Target, a PqqD family protein from Bdellovibrionota: MNPKIKSNISWQRIEDEVLIMDTAYQKKAHSLNSTASFIWEHCNGTNSIEDIAKLLSDNYETNLAESTEDVKEVINQLKSFDLLESF

Starting nanobody, numbered sequentially along its chain: QVQLQESGGGLVQAGGSLRLSCAASGQTSSIVYMGWFRQAPGKEREFVALININSGSAYYADSVQGRFTISRDNAETTVYLQMNSLKPEDTAVYYCAARLSSPGDRVLADWYWGQGTQVTVSS

Folding the sequences together gives this model.
């Protein structure tokens, strides 16, 4: 499973956070926290959850098992907001 | 809760300038970012400019980089958007927005919006 941001989502990084323009309903903007922003930027369709977890653990010098759970949780939340391609 | 009030919109000729203001009131100590978004008729709302209230660092959409400047009033939570070299394609309703601090483990944070001010750039 390789998470991928929907191609119609407009977003950009601002400091430690990603700003997302969600045009589906209320045309709301969203900001992702620092960890979610890192994960988001690696959701390019070529990284598995395990690949992203290793990148996260290396970048933040954290436990790989904890990073894997963090990635899974963030991916589930991004899916629930309809921000990721189906997989 | 935060309330945002925009002012300064109007009609201007292409090549001209306008300055928008947005005053925040309410729980303003929790504001992290303030900025401007815009929505042209028949188009989706888009990011224009953002400022980190604490650091003063400013960020811009590519389409306005070099022409627009966002700034803040250090004594009050008021932000300004100086719009120079205006083009007809800058015609839109401009919305002030604020992002408040949220509990640290939330993945997504919400933004608060003003009512909008119309900017019309005539050719």

All structures and binding changes here were computed, and none was confirmed by measurement.

## Step 1: L108I/A109P

In the binder's CDR3, Leu108 rested against the target's His30, Leu32 and Phe81, and Ala109 formed a backbone hydrogen bond with its Ser31. With both swaps, predicted recognition continued essentially unaltered, so the starting design remained the current lead. Pro109, lacking an amide hydrogen, lost that bond but took over the Leu32 contact from position 108, perhaps compensating.

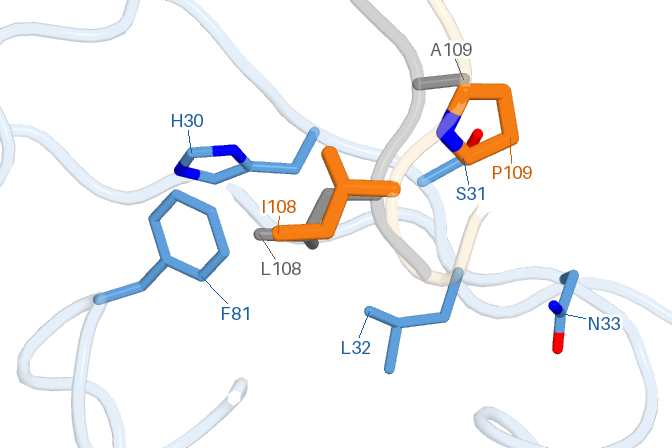
L108I/A109P beside the target's His30, Ser31, Leu32, Asn33 and Phe81, with old side chains gray, new ones orange and target residues blue. Throughout, dashed lines are the polar contacts of just the one model drawn; only those that persist from model to model count as bonds in the text.

## Step 2: R99I/V107Y/L108N

CDR3's Arg99 formed a salt bridge with the target's Glu17, Val107 met its Asn33, Val74 and Gln77, and Leu108 covered its Leu32 and Phe81. The variant's modelled hold was weaker. The pose shifted, with Tyr107 reaching Leu32 and Phe81 and Asn108 bonding to His30 and Ser31. Ile99 could not pair with Glu17, one plausible cost among several.

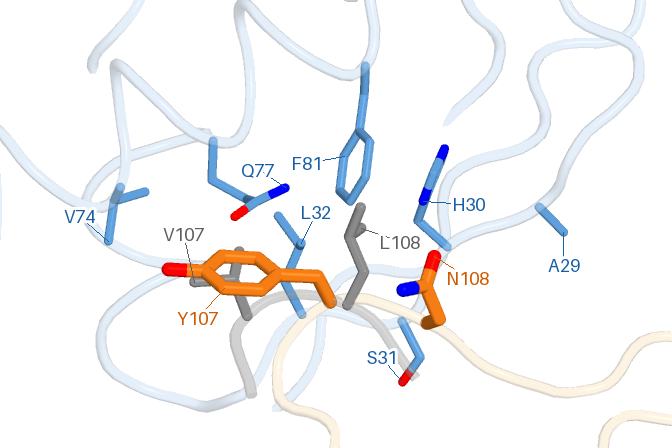
V107Y/L108N near the target's His30, Ser31, Leu32, Gln77 and Phe81.

## Step 3: Y33K/N52K/L108P

The binder's Tyr33 (CDR1) and Asn52 (CDR2) both hydrogen-bonded to the target's Glu15, while Leu108 lay on the Phe81 patch. The complex was predicted to form less readily. Pro108 kept leucine's partners, and the lysines made salt bridges with the target's Glu15, Asp16 and Glu17. Exposed charge pairs may have been poor substitutes for the original bonds and aromatic packing.

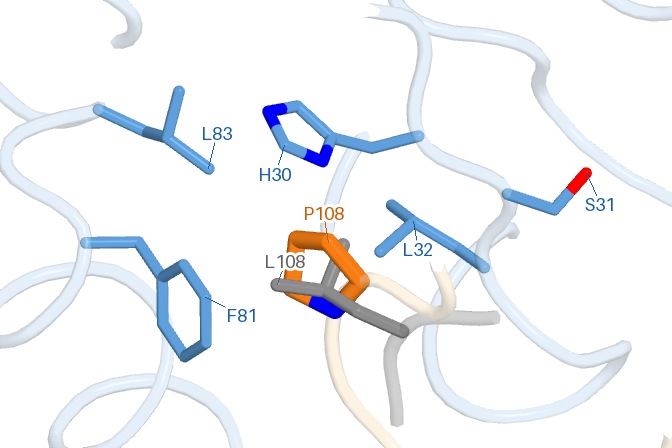
L108P with the target's His30, Leu32 and Phe81.

## Step 4: Y33L/D105Y

The binder's Tyr33 lay against the target's Ile14 and Glu15, whereas CDR3's Asp105 only grazed its Asn33. The predicted grip loosened. Tyr105 gained a hydrogen bond to the target's Gln77 involving backbone, but Leu33 found no steady partner. Leucine has no hydroxyl to offer Glu15, which may explain the decline.

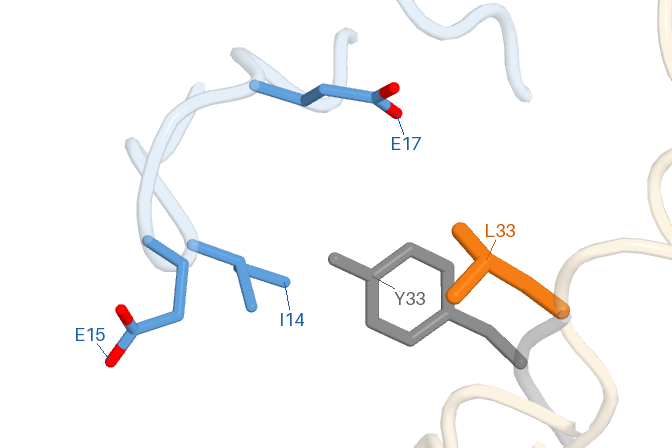
Y33L beside the target's Ile14, Glu15 and Glu17.

## Step 5: R99L/R106G

The binder's Arg99 paired with the target's Glu17, and Arg106 had a backbone-mediated bond to its Asn33. Recognition was expected to deteriorate. No reliable pose emerged, so any reason is tentative: leucine cannot make the salt bridge, and glycine may have made CDR3 too flexible.

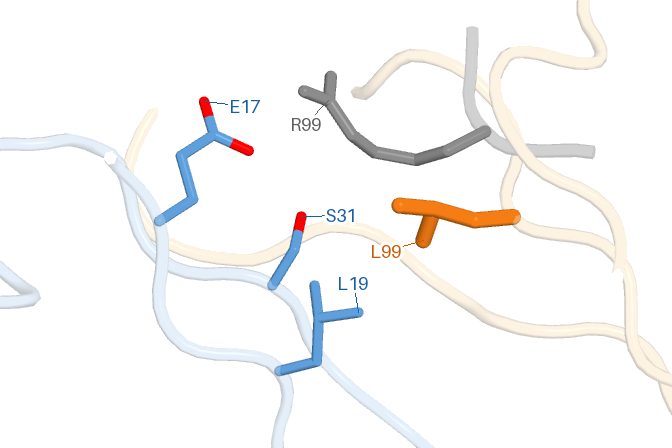
R99L with the target's Glu17, Leu19 and Ser31.

## Step 6: L108I

This step changed only the binder's Leu108, which touched the target's His30, Leu32 and Phe81. The computed hold was about the same, and the swap was not kept. Isoleucine reached the same residues, suggesting that this largely nonpolar patch accepted either branching pattern.

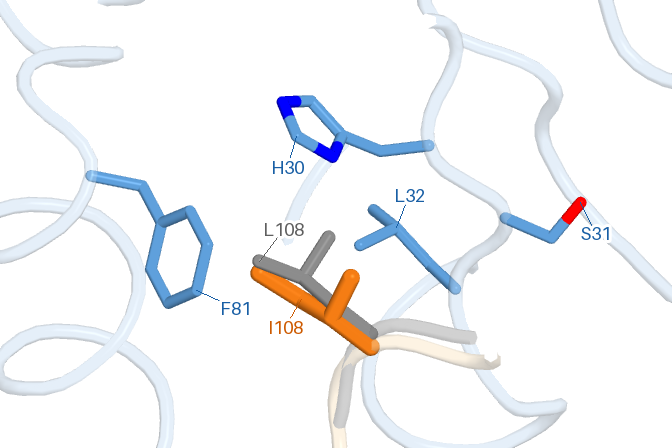
L108I against the target's His30, Ser31, Leu32 and Phe81.

## Step 7: L50F/R99S

CDR2's Leu50 touched the target's Ile14, and Arg99 met its Glu17 and Ser31. The modelled complex formed less readily. Phe50 extended to the target's Leu19, while the binder's framework Phe37 lost contact with that residue. Ser99 bonded to Ser31 but left Glu17 unpaired. Either crowding or the missing charge could have been responsible.

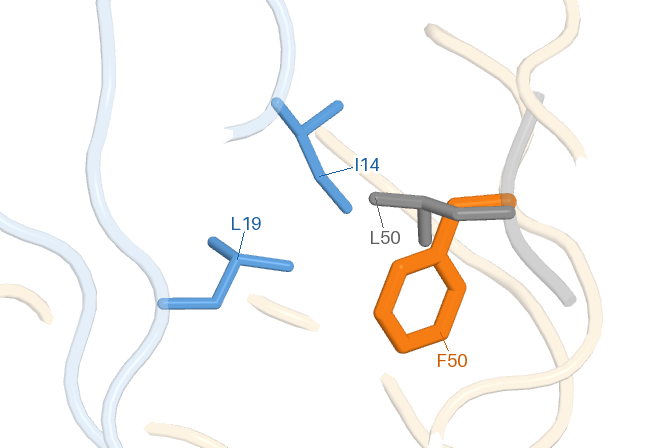
L50F beside the target's Ile14 and Leu19.

## Step 8: S102F

CDR3's Ser102 had no steady contact with the target. The variant's predicted grip tightened, and it became the current lead. Phe102 lay across the target's Glu17, Ser31, Leu32 and Asn33, and the binder's Trp111 gained a backbone bond with the target's Ala29. The ring probably covered unused surface, outweighing some packing lost around the target's Ile14 and Glu15.

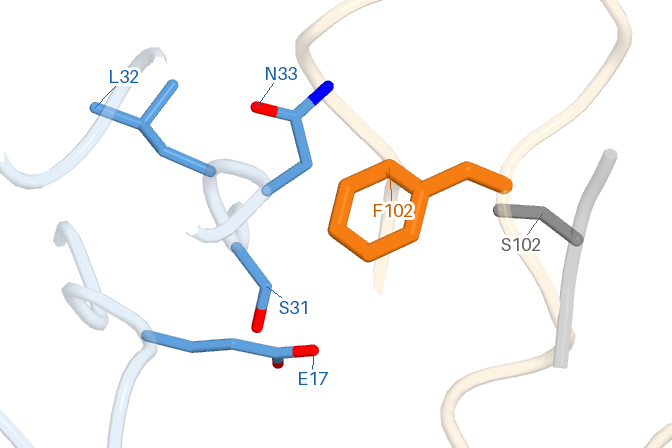
S102F with the target's Glu17, Ser31, Leu32 and Asn33.

## Step 9: S55A/R99H/L108I

CDR2's Ser55 brushed the target's Glu15, Arg99 paired with its Glu17, and Leu108 sat on the Phe81 patch. Predicted recognition deteriorated sharply. Ala55 made no steady contact, Ile108 added the target's Gln77 and Leu78, and His99 kept a hydrogen bond to Glu17 without the salt bridge. Histidine is shorter and mostly neutral, making it the main suspect, though it was never tested alone.

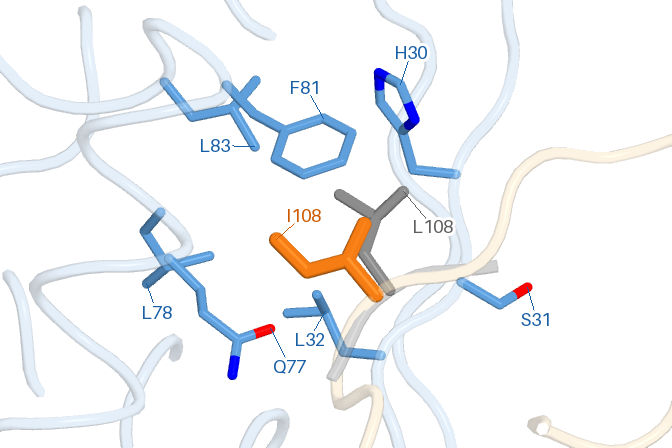
L108I among the target's His30, Leu32, Gln77, Leu78 and Phe81.

## Step 10: L108I

The binder's Leu108, still against the target's His30, Leu32 and Phe81, was swapped alone with Phe102 now present. The modelled hold was essentially unchanged, and the current lead stood. Ile108 again reached the target's Gln77 and Leu78, to no evident benefit. This pointed to the other swaps as the source of the loss in step 9.

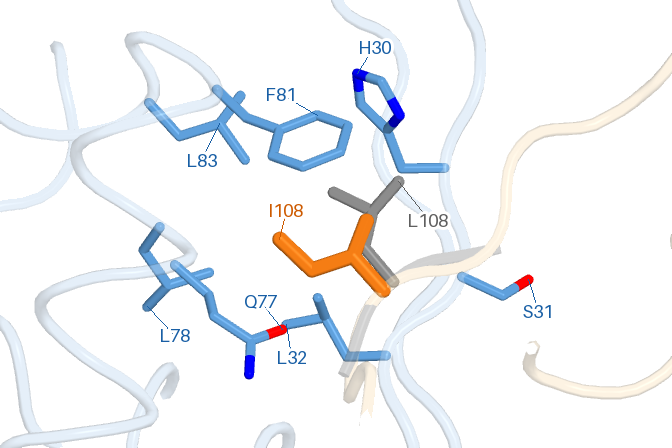
L108I near the target's His30, Leu32, Gln77, Leu78 and Phe81.

## Step 11: A109I

The binder's Ala109 met the target's Ser31 backbone to backbone. The complex was predicted to form about as readily, so the swap was set aside. Ile109 preserved that bond and added no packing, probably because its side chain had little target surface within reach.

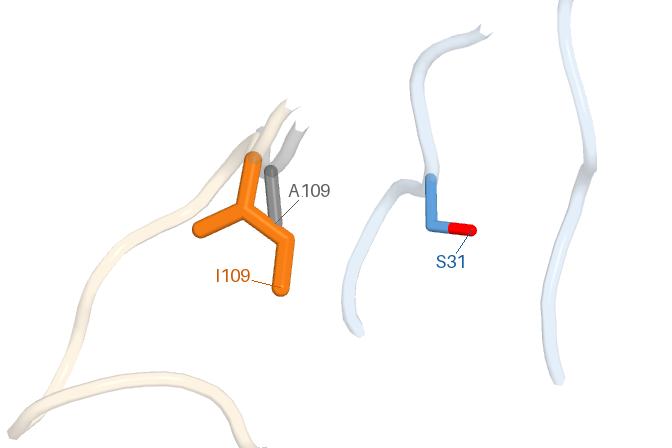
A109I beside the target's Ser31.

## Step 12: A109I/W111D

Alongside Ala109's bond to the target's Ser31, CDR3's Trp111 covered the target's Leu19, Ala29 and His30 and bonded to Ala29 and Ser31. The computed grip loosened drastically, and no trustworthy pose was found. Since A109I alone was neutral, W111D was the likely cause, replacing a broad aromatic surface with a small charge that is costly to bury.

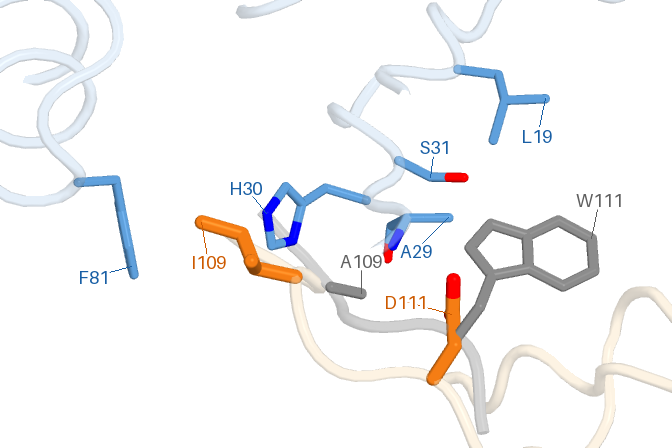
A109I/W111D laid onto the earlier design's pose, with the target's Leu19, Ala29, His30, Ser31 and Phe81.

## Step 13: A109V

The binder's Ala109, whose only partner was the target's Ser31, became valine. Predicted recognition continued much as before, leaving the current lead in place. Val109 kept the backbone bond, again suggesting that side-chain size mattered little here.

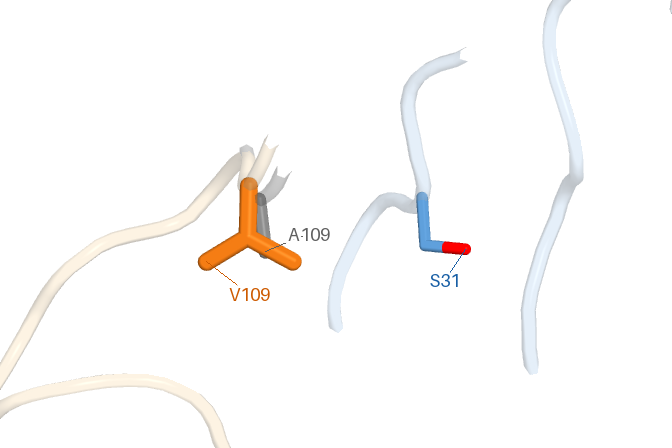
A109V beside the target's Ser31.

## Step 14: R106S/V107P/A109I

The binder's Arg106 now only skimmed the target's Asn33 and Gln77. Val107 bonded to both and touched the target's Ala36, while Ala109 paired with its Ser31. The modelled hold was stronger, and this variant became the current lead.

Ser106 and Pro107 both made backbone-mediated bonds to Asn33, Pro107 rested on the target's helical Val74 and Gln77, and Ile109 kept the Ser31 bond. Proline may have stiffened the loop in a suitable shape, but its effect could not be separated from those of the other swaps.

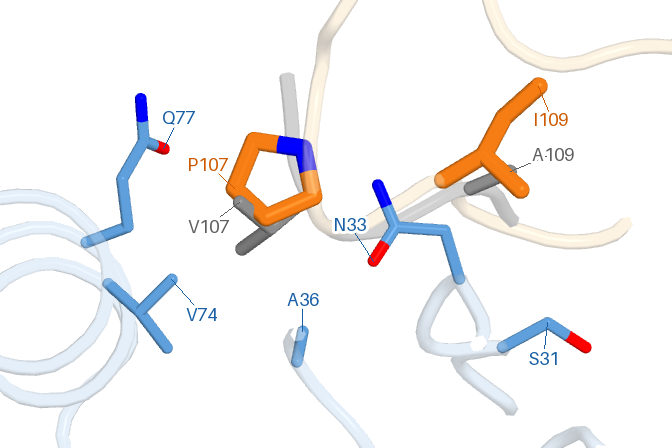
V107P/A109I with the target's Ser31, Asn33, Ala36, Val74 and Gln77.

## Step 15: Y33V/F102W/D110E

The binder's Tyr33 bonded to the target's Glu15, Phe102 spanned its Glu17 and Ser31 to Asn33, and CDR3's Asp110 paired with its Lys28 and His30. The complex was expected to form far less readily. Val33 lost steady contact, Trp102 missed Glu17, and Glu110 kept the Lys28 salt bridge but lost His30. Several small misfits may have added up.

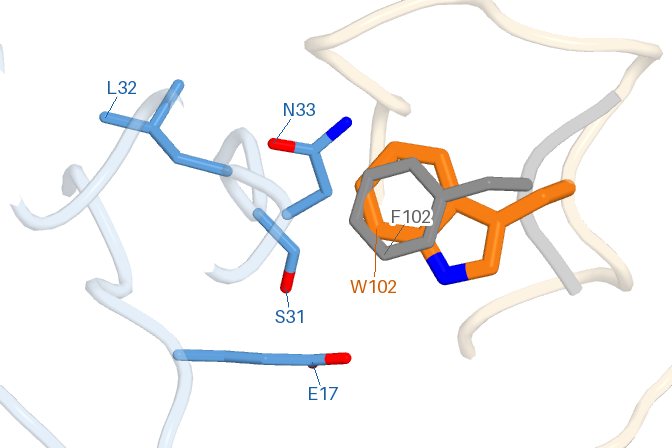
F102W against the target's Glu17, Ser31, Leu32 and Asn33.

## Step 16: L108I/D110S

The binder's Leu108 lay on the Phe81 patch, and Asp110 had a salt bridge to the target's Lys28 and a hydrogen bond to its His30. The predicted grip tightened, making this variant the current lead. Ile108 kept leucine's partners, and Ser110 retained only the His30 bond.

L108I had been neutral in earlier designs, so D110S was the likelier contributor, though it was not isolated. The contacts do not explain the gain, but a neutral hydroxyl may shed water more cheaply than a carboxylate.

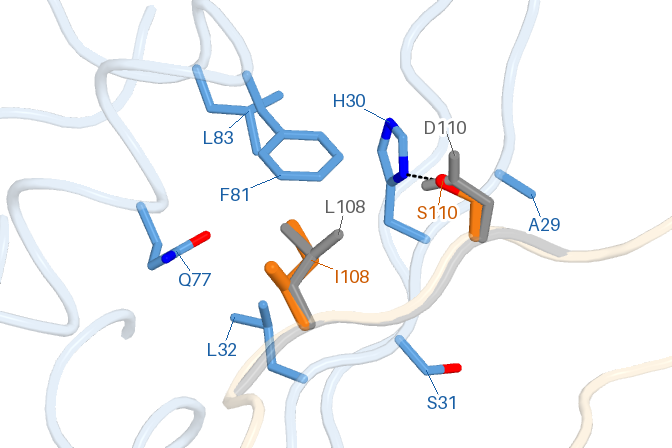
L108I/D110S near the target's His30, Leu32 and Phe81.

## What the predictions favored

The best design carried S102F/R106S/V107P/L108I/A109I/D110S. Its modelled interface was confident, and it was predicted to bind far better than the starting nanobody.

Final sequence: QVQLQESGGGLVQAGGSLRLSCAASGQTSSIVYMGWFRQAPGKEREFVALININSGSAYYADSVQGRFTISRDNAETTVYLQMNSLKPEDTAVYYCAARLSFPGDSPIISWYWGQGTQVTVSS

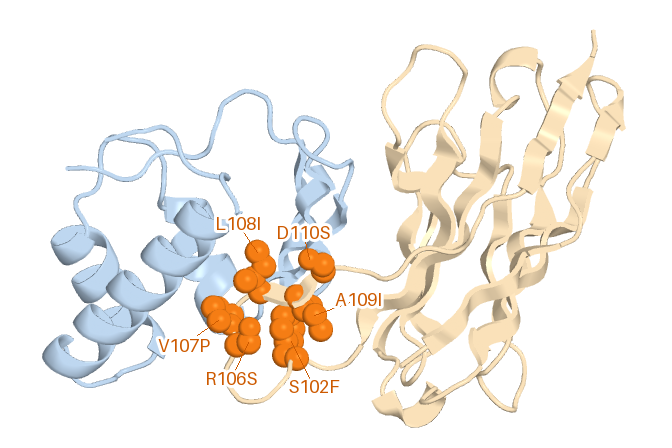
The whole final complex, with the target pale blue, the binder pale orange and side chains that differ from the start as orange spheres.

The predictions favored a CDR3 running along the target's Ala29 to Asn33, held by backbone bonds and flanked by aromatic rings. Phenylalanine at binder position 102 was the only swap to help alone, and Trp111 appeared central. Position 108 suited leucine or isoleucine against the target's Leu32 and Phe81, while 109 accepted alanine, valine or isoleucine. Serine at 106 and 110 and proline at 107 were favored in combination with other swaps.

Elsewhere, the models favored keeping Arg99 opposite the target's Glu17 and Tyr33 opposite its Glu15, which the binder's Asn52 and Tyr59 also bonded. Every variant replacing Arg99 or Tyr33 fared worse, although always with other swaps present. The framework's Phe37 and Phe47 covered the target's Leu19 but were never varied.

The predictions argued against putting an acid in place of Trp111 and against chasing salt bridges for their own sake. New lysines facing the target's acidic Glu15 to Glu17 stretch accompanied a predicted loss, while giving up the pairing with its Lys28 accompanied a predicted gain.